A site made almost entirely of loops asks a binder to satisfy several kinds of chemistry at once: exposed backbone groups need hydrogen-bond partners, leucine and proline side chains need cover from water, and acidic and basic residues lie close together. The target here, a bacterial DUF2958 domain-containing protein, presents such a site to a helical minibinder of 81 residues.

Target sequence: MKLLTEDLKKSLPSLDEMRDDPDPMVHAKFFTPDAHWTWYIVAFDGKDIFHGFVDGDFPEAGDFALSELESIRGPLGLKVERDKYFVPKPLSKIRSEVYRNRGWKR

Starting binder sequence: SREAIERALEQVLDEVARRYAEDDEDYETIRTLYRLVKRQGATSEYVNAILEALARYFRGNGVPADADDFKRRFLELLRRQ

The predicted pose of the binder on its target:
Amino acid sequence: MKLLTEDLKKSLPSLDEMRDDPDPMVHAKFFTPDAHWTWYIVAFDGKDIFHGFVDGDFPEAGDFALSELESIRGPLGLKVERDKYFVPKPLSKIRSEVYRNRGWKR
Amino acid sequence: SREAIERALEQVLDEVARRYAEDDEDYETIRTLYRLVKRQGATSEYVNAILEALARYFRGNGVPADADDFKRRFLELLRRQ
Repeated sequence: MKLLTEDLKKSLPSLDEMRDDPDPMVHAKFFTPDAHWTWYIVAFDGKDIFHGFVDGDFPEAGDFALSELESIRGPLGLKVERDKYFVPKPLSKIRSEVYRNRGWKR
Repeated sequence: SREAIERALEQVLDEVARRYAEDDEDYETIRTLYRLVKRQGATSEYVNAILEALARYFRGNGVPADADDFKRRFLELLRRQ
């Protein structure tokens, strides 16, 4: 499955455009079918670098390359996939869901 | 037996392919799992990992796939061996 579709590329703000947004929209969700990693996509530099929120070993915001995601293979040899039915929503909502699922709020 | 577990798992993969696979990527994903069944054999932990990955793959592609249904089907097929 293609991770960065033309539609997704057109919808993503640049890292500069997103910088001043206190609660940017998450436009896409990428995930490993054979592991527990999820990438929530907020911005794209037009070339290779996404900015977003990563729920892997530890949930954290950060930058990551499209080219790196395309090269990843999980322990069963499966590729990173794009959630075709992901509905865009604010990053604050994504953070709350991720932290709740990990039991980080009591 | 090992061969019975392998055959039951292959039958689940084949049924899922016929039911849900739509494009070349879906078939290649399932083919990758077939190769693992042949190469690694079939422990219960390995069977569960394969069925969970299969369910996550198709759920992320919009199919109402459930790992528990695949596991249940696997057990049914295994009993027929």

All structures and outcomes here are computed predictions, with no laboratory measurement behind them. At the start, binder helix 2 lies against target Met1, Leu76 and Leu78, while helix 3 meets the target loop from Thr32 to Ala35, along with Glu81 and Lys84. Each mutant is made from, and compared with, the best design so far, called the parent.

Tyr57Val ranks worse than the starting design, which remains the parent. Valine at this helix 3 position still touches target Pro33 and Glu81, as tyrosine does. Elsewhere, binder Asp23 and Asp26 gain salt bridges to target Lys84, and binder Thr29 gains a hydrogen bond to Glu81, but helix 2 loses some packing against target Leu76 and Leu78. The new polar contacts apparently do not make up for a smaller side chain and poorer nonpolar cover.

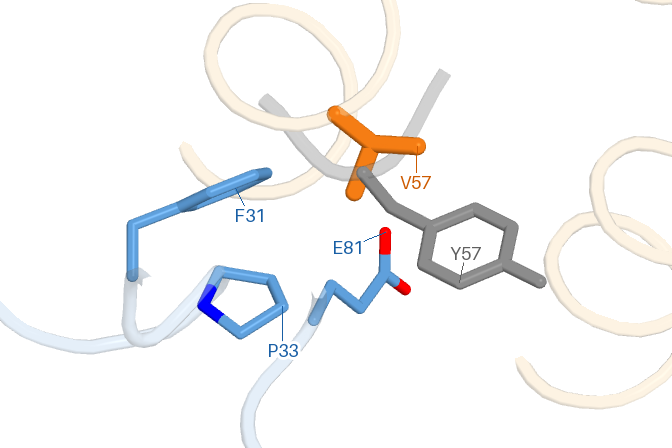
Tyr57Val beside target Phe31, Pro33 and Glu81, with the old side chain in gray, the new one in orange and target residues in blue. Throughout, dashed lines are the polar contacts of just the one model drawn; the description keeps to bonds found in a majority of the models.

Tyr57Leu is predicted to bind far worse. The parent's tyrosine rests against target Pro33 and Glu81, whereas this mutant cannot be placed reliably on the target. Aromatic rings stack well on proline, and the results with valine and leucine suggest that hydrophobicity alone is not enough here.

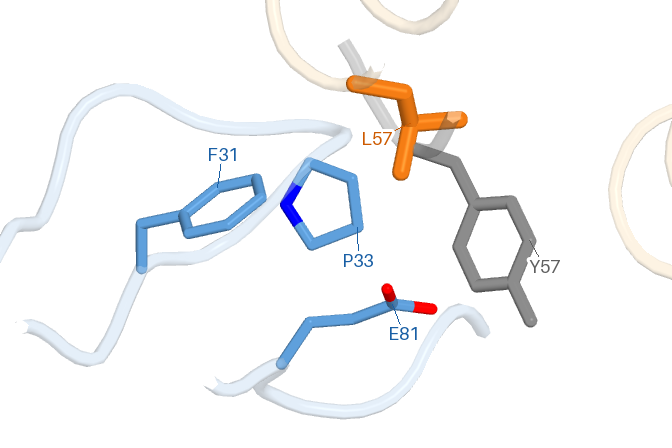
Tyr57Leu with target Phe31, Pro33 and Glu81.

Asn61Arg is predicted to boost binding, and the mutant becomes the parent. The asparagine, in helix 3, only lies against target Lys84. Arginine keeps that contact, reaches target Met1 and forms a salt bridge with Glu81. Its length and positive charge probably gain more at the glutamate than they cost near the similarly charged lysine.

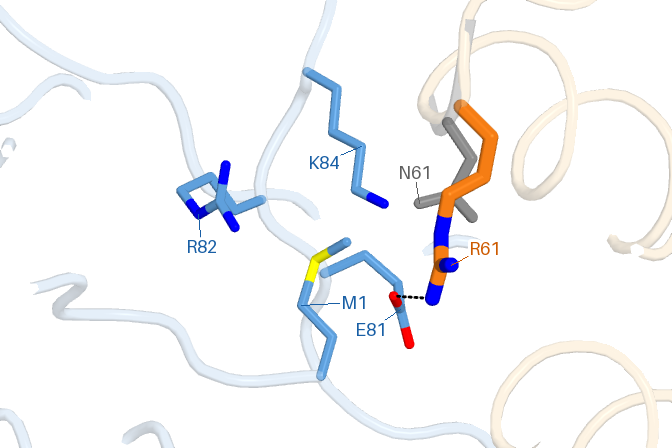
Asn61Arg among target Met1, Glu81, Arg82 and Lys84.

Arg56Lys ranks better and is carried forward. In the parent, this helix 3 arginine lies against target Phe31 and Pro33 and donates hydrogen bonds to the backbone of Thr32, Pro33 and Ala35. Lysine keeps all of this except the hydrogen bond to Pro33, and binder Thr32 gains contact with target Gly77. The compact ammonium group may suit this cluster of carbonyls better than a broad guanidinium does.

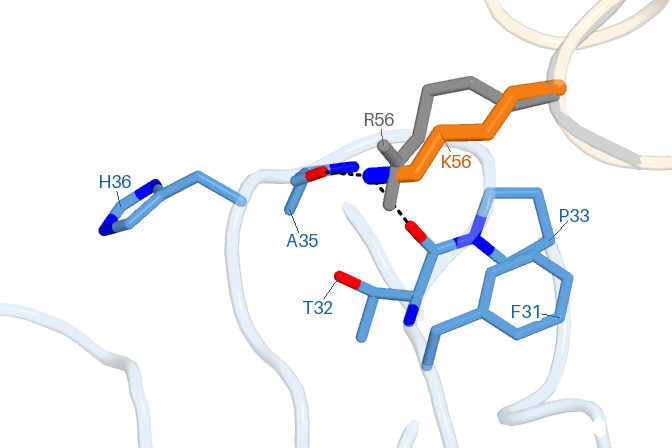
Arg56Lys with target Phe31, Thr32, Pro33, Ala35 and His36.

For Asp23Ala + Glu25Asn, the predicted effect is strongly negative. Binder position 23, in a loop, has no lasting target contact with either side chain. In helix 2, Glu25 touches target Met1 and hydrogen-bonds to its backbone, while asparagine does neither. Binder Arg61 also loses its packing against target Lys84. Both changes remove a negative charge, and their shares of the loss cannot be separated.

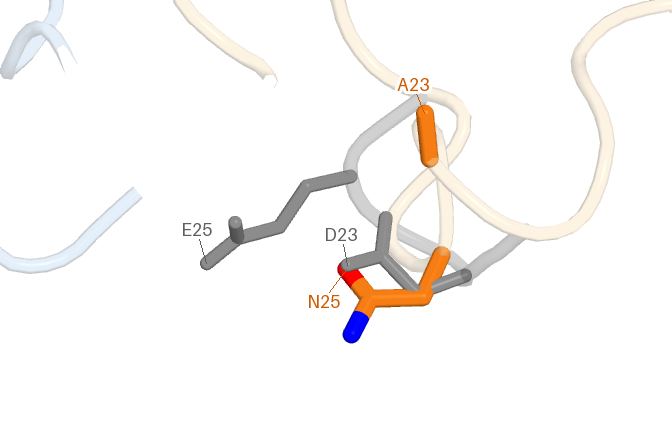
Asp23Ala + Glu25Asn, with the old binder superimposed on the new pose and no target residue near enough to draw.

Ile50Ala is predicted to destabilize the complex and is set aside. Either side chain at this helix 3 position only grazes target Leu76, and binder Arg61 draws away from target Lys84, losing both packing and an unfavorable charge pairing. These contacts do not clearly explain the result.

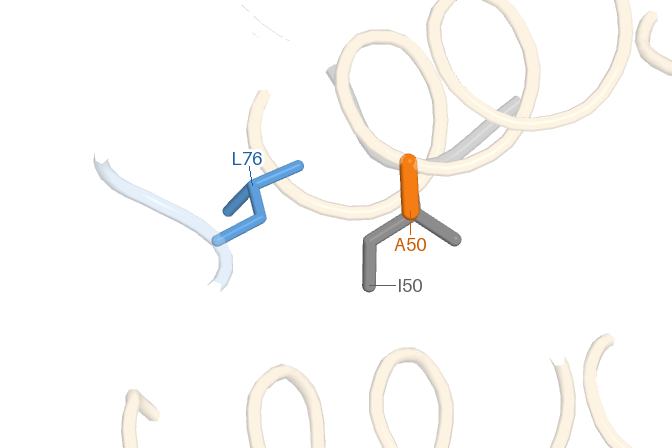
Ile50Ala near target Leu76.

Leu36Glu + Ile50Ala is predicted to bind better, and both changes pass into the parent. Glu36, in helix 2, lies against target Leu76 as leucine did, Ala50 still skims that residue, and binder Arg61 again parts from target Lys84. Because Ile50Ala alone ranks worse on the same parent, the gain points to Leu36Glu, at least alongside Ala50. Glutamate may cover Leu76 with its methylene groups while leaving its charge in water, although the contacts reveal no clear cause.

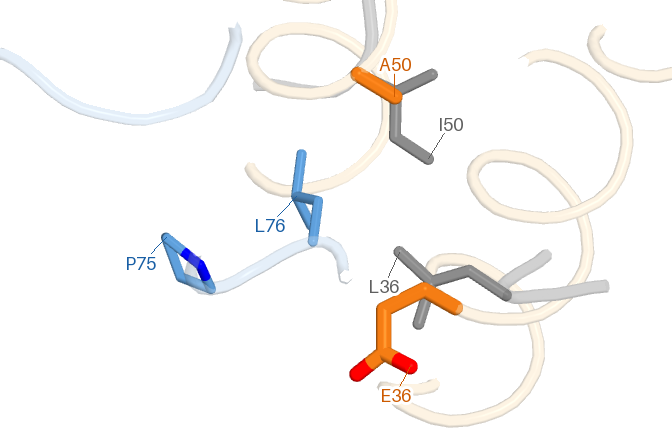
Leu36Glu + Ile50Ala with target Pro75 and Leu76.

Thr32Arg ranks worse than this new parent. The binder's threonine, in helix 2, fits against target Gly77 and Leu78, and arginine retains only Gly77. Binder Glu25 also comes close to target Glu81, pairing like charges. A short, branched side chain seems better shaped to cover the target leucine than a long, charged one.

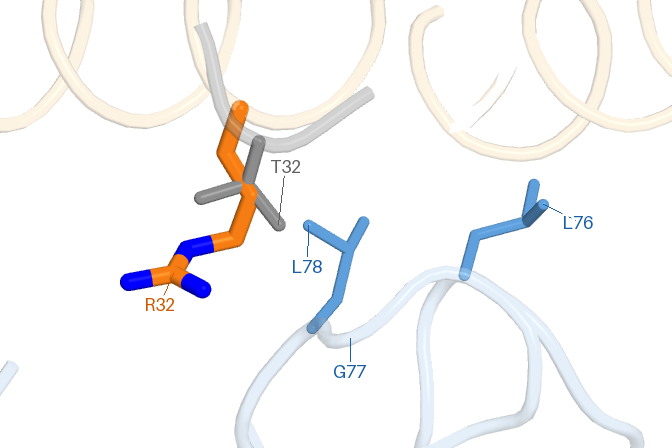
Binder Thr32Arg beside target Leu76, Gly77 and Leu78.

Glu25Asp + Ala50Gly leaves predicted binding about the same, so the parent stays. The shorter aspartate loses the hydrogen bond to the backbone of target Met1 and only brushes that residue, while Gly50, like alanine, hardly meets target Leu76. Binder Arg61 loses its salt bridge to target Glu81 and approaches Lys84. Neither lost interaction appears indispensable in this combination, though one change could be masking the other.

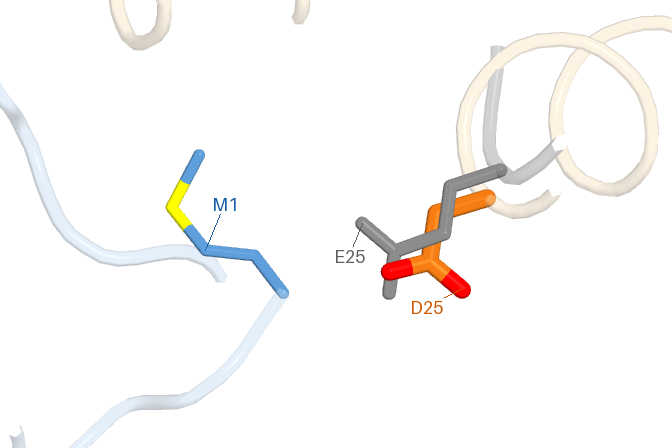
The Glu25Asp change next to target Met1.

Glu25Leu + Tyr57Phe ranks far worse. No dependable arrangement of the complex emerges, so the new contacts are unknown. Leucine lacks the carboxylate with which Glu25 can bond to the backbone of target Met1, and phenylalanine removes the hydroxyl from the ring beside target Pro33 and Glu81. Either loss, or both, could be responsible.

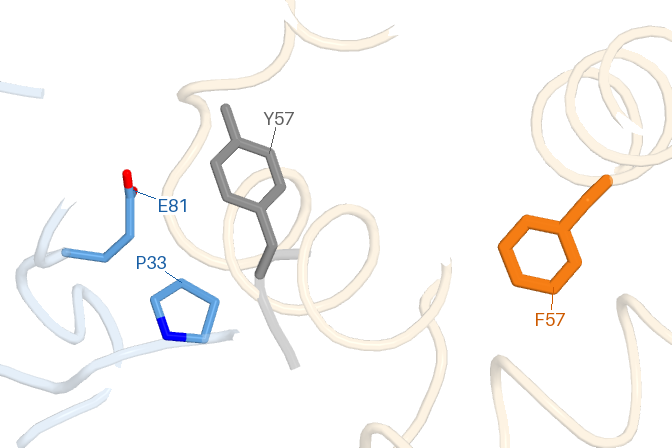
The Tyr57Phe change with target Pro33 and Glu81, the mutant being superimposed on the parent's pose.

Val12Leu has an essentially neutral predicted effect and is not retained. This position lies in helix 1, and neither side chain makes persistent contact with the target. Binder Arg61 shifts away from target Met1 and toward Lys84. A conservative change outside the interface appears to be tolerated.

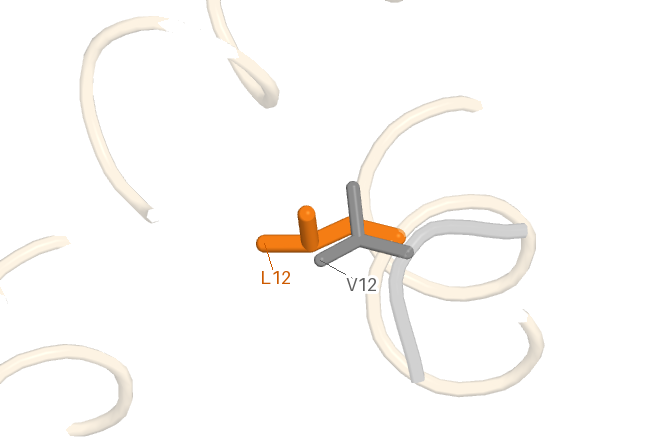
Val12Leu, with no target residue close enough to be shown.

Thr29Val ranks level with the parent, which keeps its threonine. Both side chains sit against target Leu78 from helix 2, and the only other difference is that binder Arg61 nears target Lys84. Valine has much the same shape as threonine, with a methyl in place of the hydroxyl, so the hydroxyl seems to contribute little here.

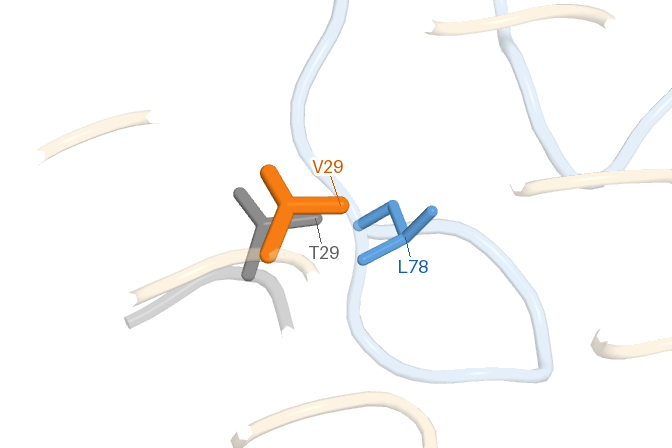
Thr29Val beside target Leu78.

Gly60Ala is predicted to diminish binding. The glycine, in helix 3, makes a main-chain hydrogen bond with the backbone of target Lys84, which alanine exchanges for contact with target Phe31. Other contacts loosen too: binder Lys56 loses its hydrogen bond to target Thr32, Tyr57 leaves target Pro33, and binder Thr32 leaves target Leu78. Binder Glu25 also nears target Glu81. Even a methyl group seems enough to hinder the close approach of the two backbones.

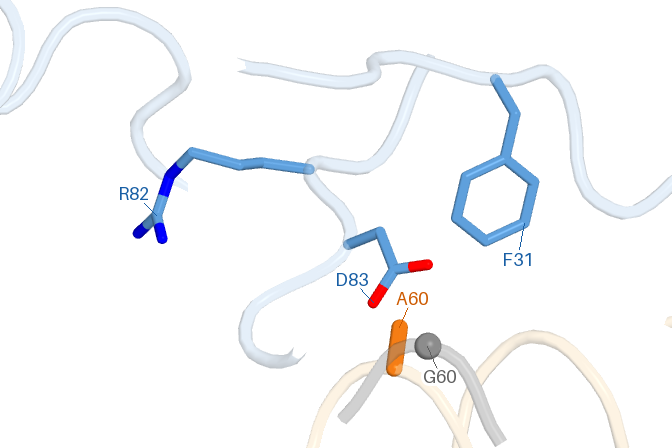
Gly60Ala with target Phe31, Arg82 and Asp83.

Lys56Phe is predicted to destabilize the complex severely. Phenylalanine still touches target Pro33, but gives up lysine's contact with Phe31 and its hydrogen bonds to the backbone of target Thr32 and Ala35. Binder Glu25 again approaches target Glu81. Unlike lysine and arginine, phenylalanine has no side-chain donor, so it probably leaves the loop's carbonyls unsatisfied.

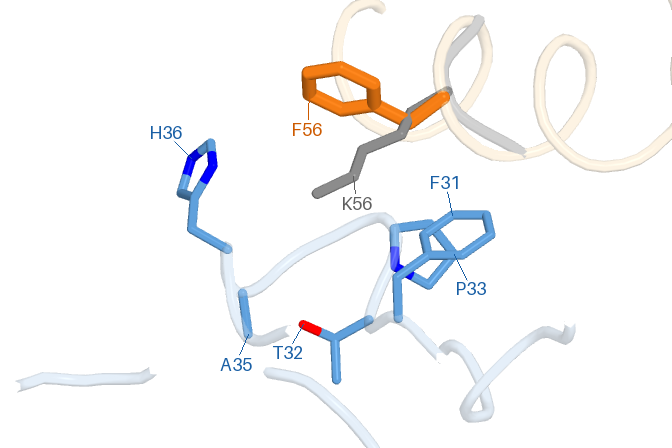
Lys56Phe with target Phe31, Thr32, Pro33, Ala35 and His36.

With Arg59Val + Arg61Asn, the design is predicted to bind much worse. In helix 3, Arg59 has no stable target partner, and valine there only brushes target Tyr85. Returning position 61 to asparagine removes the salt bridge to target Glu81 and leaves only glancing contact with Met1 and Lys84. This agrees with the earlier advantage of Arg61, although Arg59Val may add to the loss.

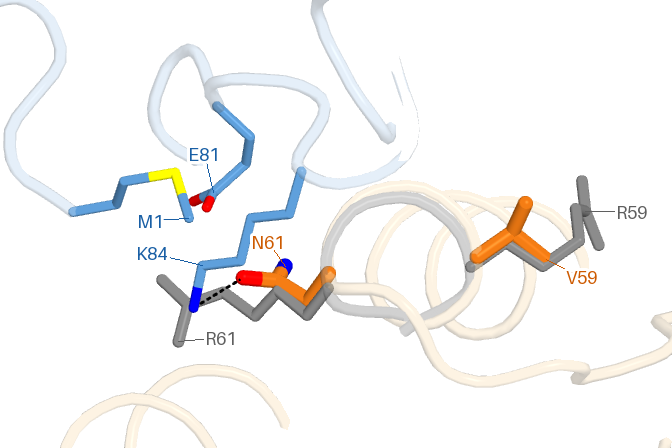
Arg59Val + Arg61Asn with target Met1, Glu81 and Lys84.

The predicted effect of Ala50Leu is negative. Leucine, like alanine, makes only marginal contact with target Leu76, while binder Tyr46 now settles against that residue and Arg61 nears target Lys84. The contacts offer no clear explanation. Size alone does not either, since the larger isoleucine outranks alanine when binder position 36 is leucine.

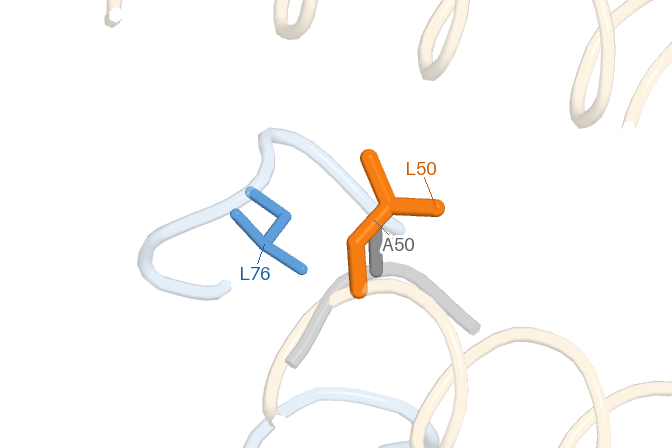
Ala50Leu near target Leu76.

Gly60Met ranks far worse. Methionine lies against target Phe31 and Asp83, but the main-chain hydrogen bond to Lys84 disappears, and binder Arg61 comes near that lysine's positive charge. As with alanine, added side-chain contact seems a poor exchange for backbone pairing, and the bulkier residue carries the larger penalty.

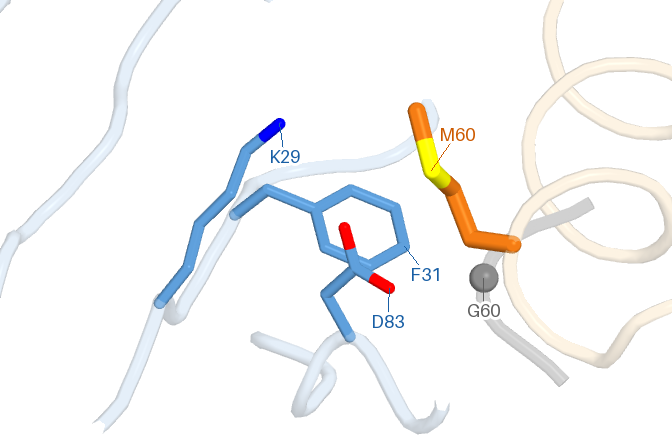
Gly60Met with target Lys29, Phe31 and Asp83.

The best design overall carries Leu36Glu + Ile50Ala + Arg56Lys + Asn61Arg. It ranks far better than the start, and its interface is predicted with confidence.

Final binder sequence: SREAIERALEQVLDEVARRYAEDDEDYETIRTLYREVKRQGATSEYVNAALEALAKYFRGRGVPADADDFKRRFLELLRRQ

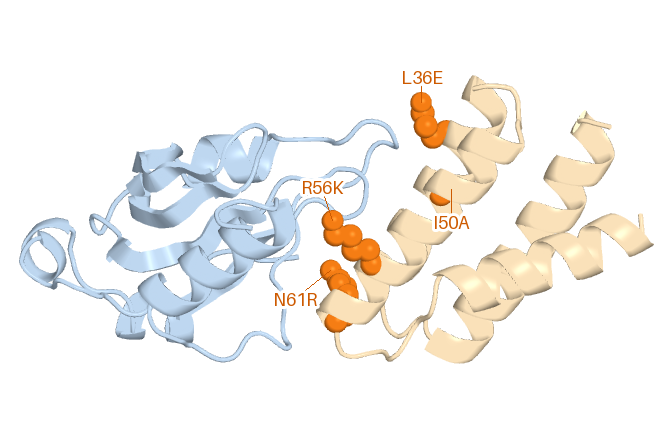
The whole final complex, with the target in pale blue, the binder in pale orange and side chains that differ from the start as orange spheres.

The predictions favor a binder whose helix 3 meets the target's loops with closely matched chemistry. Position 56 needs a donor for the backbone of target Thr32 and Ala35, with lysine preferred to arginine. Position 57 does best with tyrosine against target Pro33 and Glu81. Position 60 calls for glycine, which pairs with the backbone of target Lys84, and position 61 favors arginine, which can reach target Met1 and Glu81.

On helix 2, the predictions favor cover for the target stretch from Leu76 to Leu78: threonine or valine at binder position 29, threonine at 32, and glutamate at 36 together with alanine at 50 on helix 3. Binder Leu33 touches both target leucines but is never varied. An acidic residue at 25, near target Met1, is the safer choice, although that position is only changed alongside others. The changes to avoid are those that add a side chain at 60, put phenylalanine at 56, replace Tyr57 with an aliphatic residue, return 61 to asparagine, or introduce arginine at 32 or leucine at 50.